Side-chain changes in an antibody against a Toprim domain protein

The target was a Toprim domain-containing protein from Bacillales.

Target sequence: MEFRRVLIVEGASDRQRLQKVLAEQVEIICTNGTVSPYRIEEMLMPYEDCELFVFFDADESGEKIRTLFKRAYPEAIHLYTERVYKQVETTPYRVLASILLAENFEIHPEFLL

Starting antibody Fv, numbered sequentially along each chain: VH: QVQLQESGPGLVKPSETLSLTCTVSGFTVGRARLHWVRQAPGKGLEWLGVIVPRGRTNYNTPFTSRLTISVDTSKNQFSLKLSSVTAADTAVYYCARQRITYIYHWGQGTLVTVSS VL: EIVLTQSPDFQSVTPKEKVTITCRASQSVLYLLHWYQQKPDQSPKLLIKHAKTLLSGIPSRFSGSGSGTDFTLTINSLEAEDAATYYCQQSVGGTWTFGQGTKLEIK

Modelled complex:
């Protein structure tokens, strides 16, 4: 039995970009800049038995939320874009595909070249 | 419908290994964050450690050399082993399941006495 | 290690009075502090999560406040069934700790 997987991103544009690359249905949750653990807990309760992946921007906002997840959810798997790209939204599709493939997500073939 | 139940010997001799099993229902051990907590008679709660998905563990500092927490996914159980026990390890031992950032589900506890 | 120190250790109280229990953390735990009630020969029961959020089914006479290092559990009108030991617990990072406990008894 495979574990259900959930991706957590900052905003809808990040989700939309990742959805274009993924060849499977993956639940993608947006924090929308929220750093409140109360709101994050409500959002995550339906997925508490899922494998959690966090993919936030390489900026101060992303690091603040990432620090919260490291403290509250130490088992979450952290995905990183390169600082040169700054945001998930502005990361090339090929790079996003490589990051996701490393965690065995199914990727549309056109993004693997 | 989440349930946890501790089982194991109620009496352990000094210097031997205390071994307990927690049998669970209503969830899958391999996907959960699972804790052991103990309470010496008349004393407060003492957190021992946690095992999280993929088998990673974190133990309370005084126990790092003696404590092992492990999961058996085929039996839907997780376990505690505490080596080299003394009378100070006499306690009620609880297994527990974490919800998000706190413990919500507890076993009923089992008393383990360390005595000759 | 984050040490949680509760005050008082023990209190004998008259029914219907207000009871205040404090928990002080040796370093910030943000709001990741939780309160448990334990009656004799029973497992602990979660009362309040995240410093101030009351669990479903817990009487409204219970409340929590605080953040960072200083936290308070309040019982606004004590009832006989509230005689128990109360523990705070922090969940910051991978290493958790409990306070030493506060025992409440009825006069």
């Amino acid at each position: 039995m495979e574990f259900r997987r959930v991706l957590i991103v900052e905003g809808a544009s990040d989700r939309q970009r990742l959805q274009k690359v993924l060849a499977e249905q993956v639940e993608i949750i947006c924090t929308n800049g929220t750093v409140s653990p109360y709101r994050i807990e409500e959002m995550l309760m339906p997925y508490e038995d899922c494998e959690l992946f966090v993919f936030f921007d390489a900026d101060e906002s992303g690091e603040k939320i990432r620090t919260l997840f490291k403290r509250a959810y130490p088992e979450a798997i952290h995905l990183y874009t390169e600082r040169v790209y700054k945001q998930v939204e502005t990361t090339p599709y090929r790079v996003l595909a490589s990051i996701l493939l490393a965690e065995n997500f199914e990727i549309h073939p056109e993004f693997l070249l | 419908q989440v349930q946890l139940q501790e089982s194991g010997p109620g009496l352990v001799k000094p210097s031997e290994t205390l071994s307990l099993t927690c049998t669970v229902s209503g969830f899958t051990v391999g996907r959960a964050r699972l804790h052991w907590v103990r309470q010496a008679p008349g004393k407060g709660l003492e957190w021992l450690g946690v095992i999280v998905p993929r088998g990673r563990t974190n133990y309370n500092t005084p126990f790092t050399s003696r404590l092992t927490i492990s999961v058996d996914t085929s039996k839907n159980q997780f376990s505690l082993k505490l080596s080299s026990v003394t009378a100070a390890d006499t306690a009620v031992y609880y297994c527990a399941r974490q919800r998000i950032t706190y413990i919500y589900h507890w076993g009923q506890g089992t008393l383990v006495t360390v005595s000759s | 290690e984050i040490v949680l120190t509760q005050s008082p250790d023990f209190q004998s109280v008259t029914p219907k009075e207000k009871v205040t229990i404090t928990c002080r953390a040796s370093q910030s735990v943000l709001y990741l502090l939780h309160w448990y009630q334990q009656k004799p020969d029973q497992s602990p029961k979660l009362l309040i999560k995240h410093a101030k959020t009351l669990l479903s089914g817990i009487p409204s006479r219970f409340s929590g406040s605080g953040s960072g290092t200083d936290f308070t559990l309040t019982i606004n009108s004590l009832e006989a069934e509230d005689a128990a030991t109360y523990y705070c617990q922090q969940s910051v990072g991978g290493t958790w700790t409990f306070g030493q406990g506060t025992k409440l008894e009825i006069k």

All structures and effects on binding described here were computed, not measured, so however plausible they seem, they remain predictions.

The first candidate made the light-chain change H50Y in the starting design, which served as the baseline. H50, in CDR-L2, lay against target Y38 and E41, with a hydrogen bond to E41 and another from its backbone to Y38. Predicted affinity fell. The tyrosine variant could not be placed reliably on the target, but its longer ring may have fitted poorly where the compact histidine both packed and hydrogen-bonded.

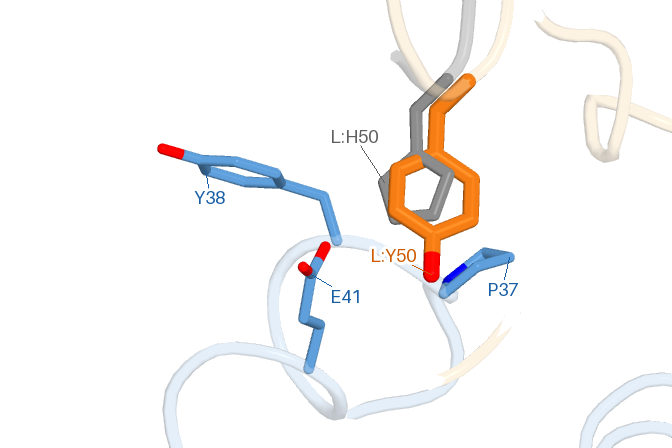
Light-chain H50Y is shown with the old side chain in gray, the new one in orange, and target P37, Y38 and E41 in blue. Throughout, dashed lines are the polar contacts of just the one model drawn; the text follows the consensus of the predictions, so the two can differ.

Light-chain V92Q altered a CDR-L3 valine that rested against target R71. This change was expected to reduce affinity. No dependable binding geometry emerged, though a flexible, polar glutamine was plausibly a poorer partner than valine for the hydrocarbon stem of the arginine.

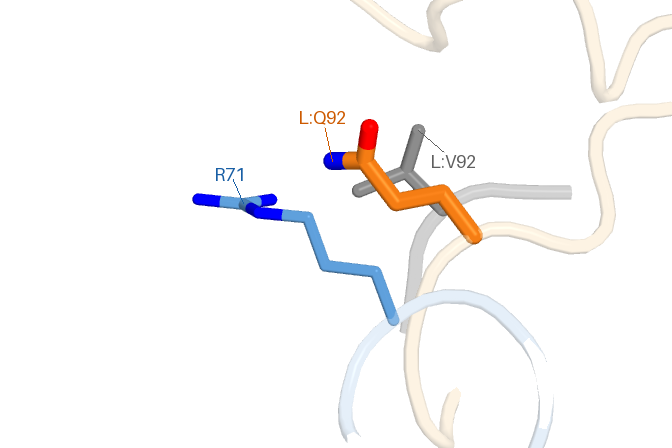
Light-chain V92Q is shown beside target R71.

In CDR-H1, heavy-chain R33N replaced an arginine that pressed against target E75 and formed a salt bridge with it. Predicted affinity fell sharply, and the new contacts were uncertain. Asparagine is neutral and much shorter, so it probably lacked both the charge and the reach to engage the glutamate.

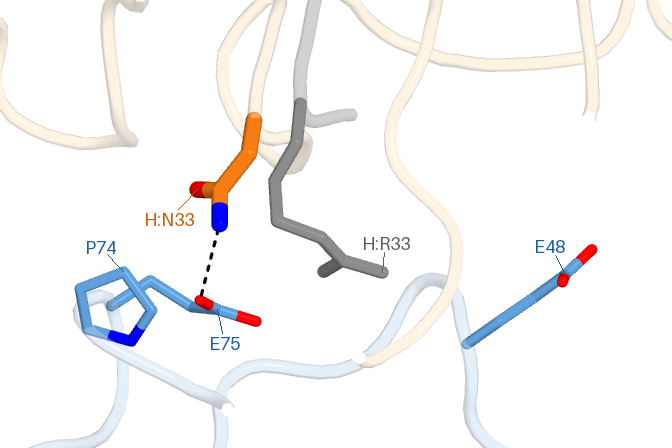
Heavy-chain R33N appears with target E48, P74 and E75.

Heavy-chain R33E exchanged the same arginine, the partner of target E75, for an acid. This too was expected to reduce affinity greatly, and it gave no trustworthy pose. Repulsion between the glutamates may have contributed, but since neutral asparagine also fared badly, the simplest reading of both candidates was that the arginine's positive charge and reach mattered.

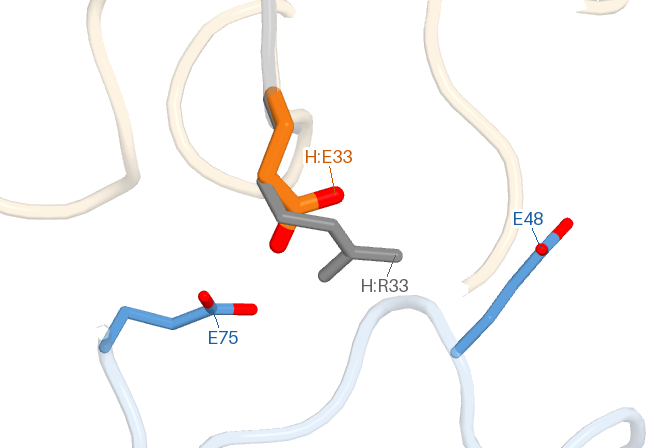
Heavy-chain R33E is laid onto the earlier design's pose, with target E48 and E75.

The next candidate carried heavy-chain R99N in CDR-H3, where the arginine touched target M45 and paired with target E48. A large fall in predicted affinity followed. The asparagine's contacts could not be established. An arginine can offer its stem to a nonpolar neighbor and its charged tip to an acid, and a short amide probably served neither role well.

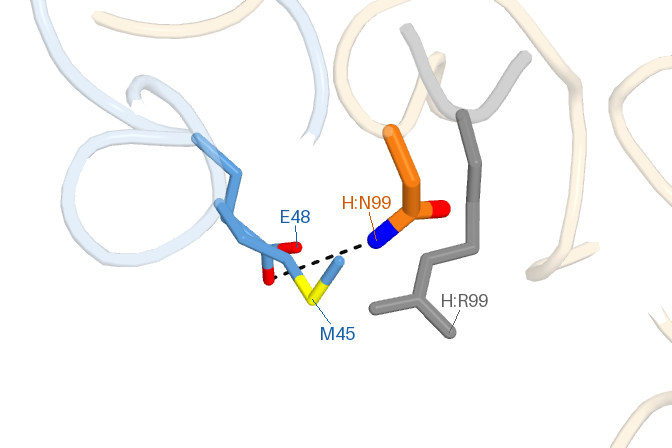
Heavy-chain R99N is drawn with target M45 and E48.

Further along that loop, heavy-chain T101S removed a methyl group from a threonine nestled against target A72 and Y73. Predicted affinity fell, and the model left the binding arrangement unresolved. Because serine keeps the hydroxyl, the loss suggested that the methyl helped, either by filling space against the target or by restraining the loop.

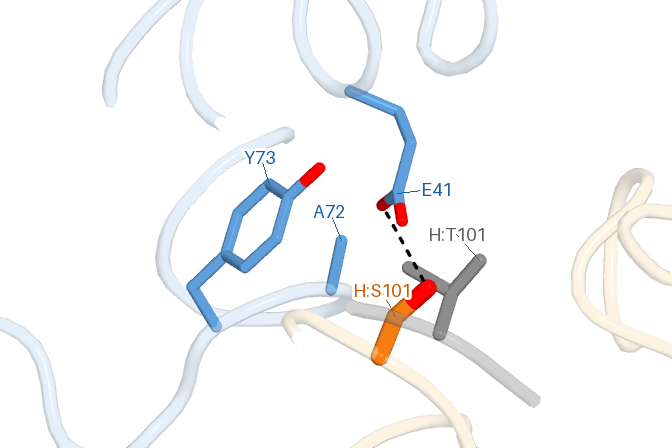
Heavy-chain T101S is shown among target E41, A72 and Y73.

Light-chain L30W put a large aromatic side chain in CDR-L1, where leucine had leaned on target R71. Predicted affinity rose substantially, and this candidate became the baseline. The tryptophan met the same arginine, probably to better effect because a broad indole ring offers more surface and can attract a positive charge through a cation–pi interaction. Elsewhere, heavy-chain P53 gained packing with target F3 and heavy-chain R54 with target E51, while light-chain V92 lost touch with target R71. A small resettling of the whole interface may therefore also have helped.

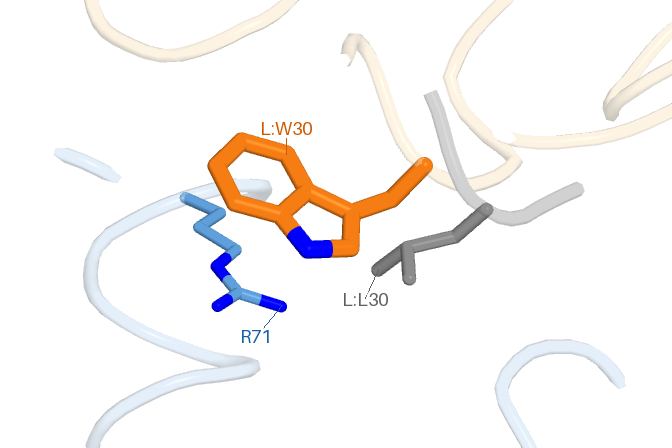
Light-chain L30W is shown next to target R71.

With the tryptophan retained, light-chain K49E reversed the charge of a framework lysine that formed a salt bridge with target E41. The reversal was expected to reduce affinity severely. There was no reliable structure to inspect, but the likely cause was that an attraction to the target glutamate had become a repulsion.

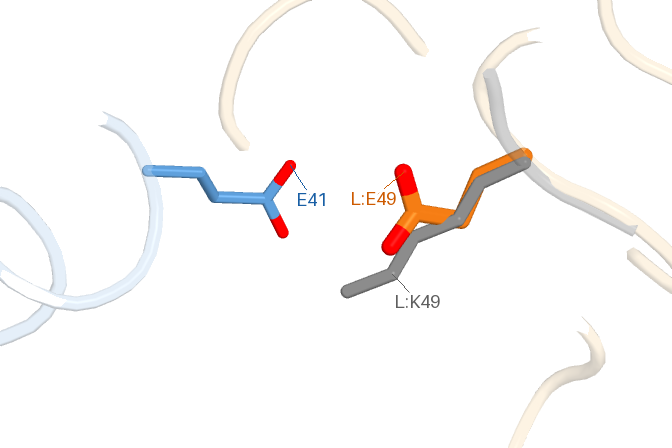
Light-chain K49E is superimposed on the earlier design's pose, beside target E41.

Light-chain K49V instead swapped that lysine, and its ion pair with target E41, for a small nonpolar residue. Predicted affinity fell, though less than with glutamate. The valine made no persistent contact with the target. Together, the two candidates suggested a simple order beside this acid: positive charge was preferred, a neutral residue was worse, and negative charge was worse still.

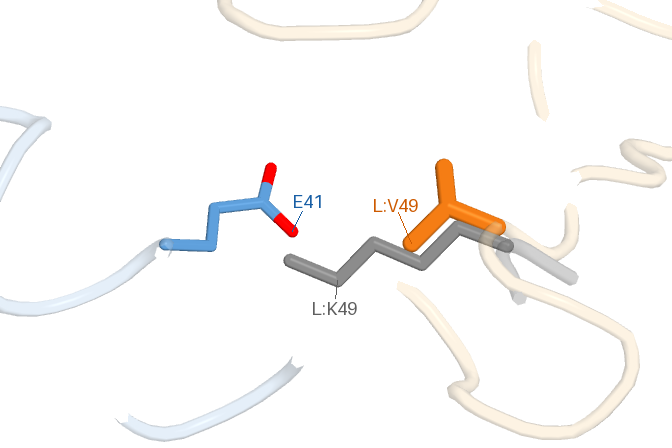
Light-chain K49V appears with target E41.

Heavy-chain R97N changed an arginine at the base of CDR-H3 that made salt bridges with both target E48 and D49. The result was a fall in predicted affinity. Asparagine found no lasting partner on the target, presumably because it was too short to reach these neighboring acids and had no charge to attract them.

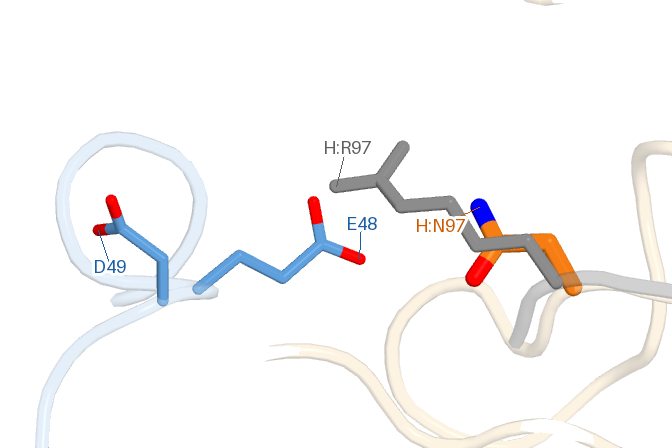
Heavy-chain R97N is drawn with target E48 and D49.

Heavy-chain G30L added a side chain in CDR-H1, where glycine only grazed target M1 and F3. Predicted affinity was essentially unchanged, so the baseline kept its glycine. The leucine settled against target F3, but the salt bridge between heavy-chain R33 and target E75 disappeared. A local gain may thus have been cancelled by a loss nearby, which is why a new contact has to be weighed against the rest of the interface.

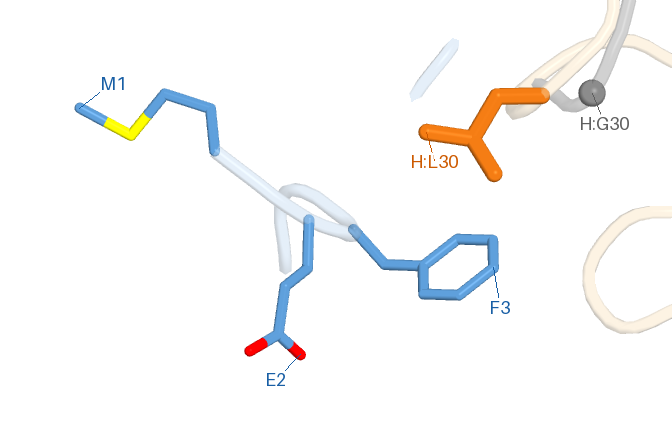
Heavy-chain G30L is shown with target M1, E2 and F3.

Heavy-chain I100L moved the branch point of a CDR-H3 side chain surrounded by target E41, L44, M45, E48 and Y73. The change was expected to enhance affinity, and it joined light-chain L30W in the baseline. Leucine touched the same target residues, and heavy-chain R31 gained a contact with target M1. The local contacts did not explain the improvement, although leucine's shape may have fitted the site with less strain.

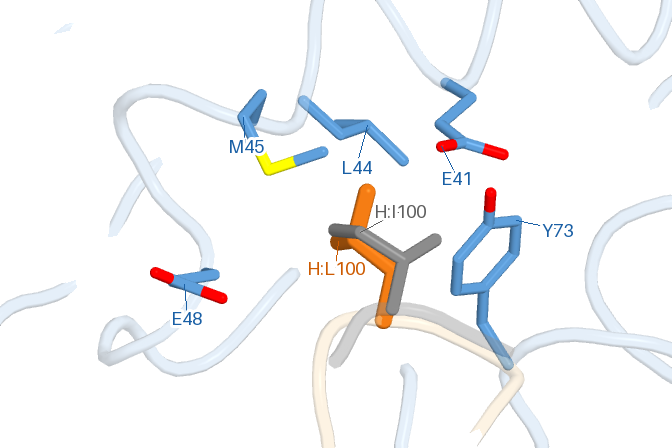
Heavy-chain I100L is shown amid target E41, L44, M45, E48 and Y73.

In CDR-H2, heavy-chain R56L replaced an arginine that, in this baseline, formed a salt bridge with target E75. Predicted affinity fell steeply. Leucine held no stable contact with the target, and heavy-chain R31, R54 and R99 lost their packing against target M1, F3 and M45, respectively. Heavy-chain R33 gained packing with target E75, and heavy-chain R54 a salt bridge to target E103, but these evidently did not compensate. The lost charge pair and the wider rearrangement probably both contributed.

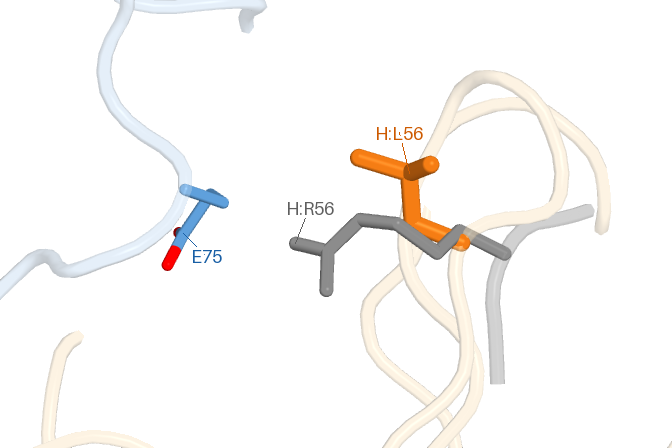
Heavy-chain R56L is drawn beside target E75.

Heavy-chain Q98R introduced a positive charge in CDR-H3, at a glutamine that only brushed target E48. Predicted affinity rose, and the change was carried into the baseline. The arginine formed a salt bridge with a different target acid, E75. Light-chain H50 gained packing with target Y38, whereas heavy-chain R99 lost it with target M45, and both heavy-chain Y102 and light-chain K49 lost it with target E41. Giving a little-used position a charged partner apparently outweighed those losses.

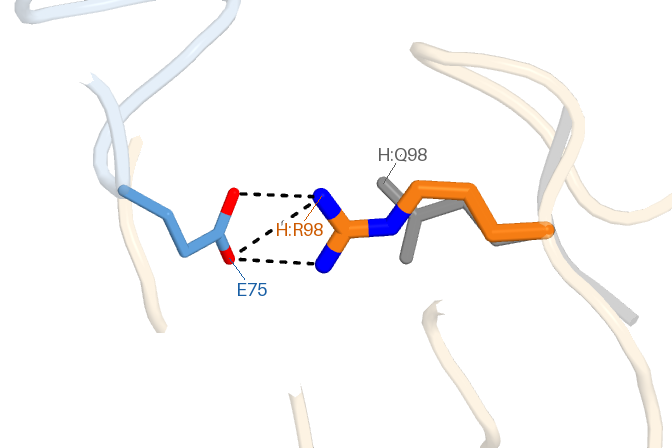
Heavy-chain Q98R appears with target E75.

Heavy-chain L100K introduced another positive charge in the same loop, replacing the leucine that sat among target E41, L44, M45, E48 and Y73. This was expected to reduce affinity greatly, and the variant's position on the target was uncertain. Although the nearby glutamates might seem to invite a lysine, the better results with isoleucine and leucine suggested a mainly nonpolar site, where stripping water from a charged group would be costly.

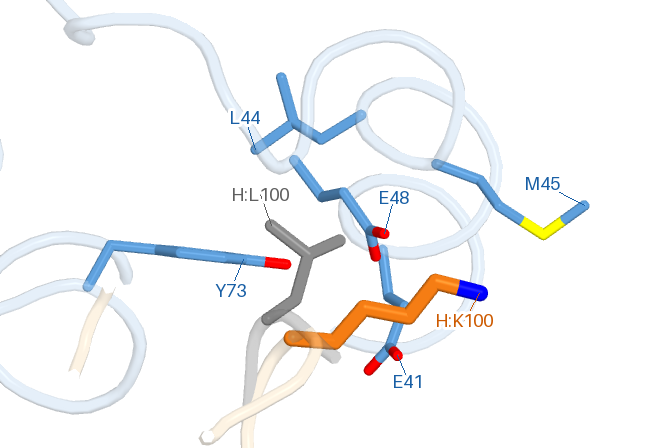
Heavy-chain L100K is drawn with target E41, L44, M45, E48 and Y73.

The best design overall combined light-chain L30W with heavy-chain I100L and Q98R. Its predicted affinity was far higher than that of the starting design, and its interface was modelled with confidence.

Final sequence: VH: QVQLQESGPGLVKPSETLSLTCTVSGFTVGRARLHWVRQAPGKGLEWLGVIVPRGRTNYNTPFTSRLTISVDTSKNQFSLKLSSVTAADTAVYYCARRRLTYIYHWGQGTLVTVSS VL: EIVLTQSPDFQSVTPKEKVTITCRASQSVWYLLHWYQQKPDQSPKLLIKHAKTLLSGIPSRFSGSGSGTDFTLTINSLEAEDAATYYCQQSVGGTWTFGQGTKLEIK

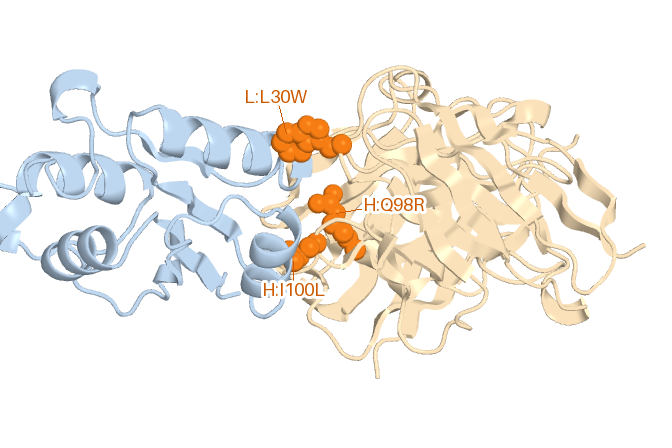
The whole final complex is shown with the target in pale blue, the antibody in pale orange, and the side chains that differ from the start as orange spheres.

Taken together, the predictions favored long, positively charged side chains facing the target's acids. In the best design, heavy-chain R33 and R98 paired with target E75, heavy-chain R97 with target E48 and D49, heavy-chain R99 with target E48, and heavy-chain R54, which was never varied, with target E51. The comparisons also favored keeping heavy-chain R56 and light-chain K49, although neither showed a steady contact in the final model.

Against the target's helices, the predictions favored well-fitted packing. Heavy-chain position 100 did best with leucine against target L44, M45 and the nearby Y73, and heavy-chain position 101 with threonine against target A72 and Y73. On the light chain, the preferred residues were a broad aromatic W30 against target R71, a compact, hydrogen-bonding H50 beside target Y38 and E41, and valine over glutamine at position 92. The changes to avoid, on this computed evidence, were shortening and neutralizing the basic residues that met acids, reversing their charge, and placing a charge in the nonpolar site around heavy-chain L100.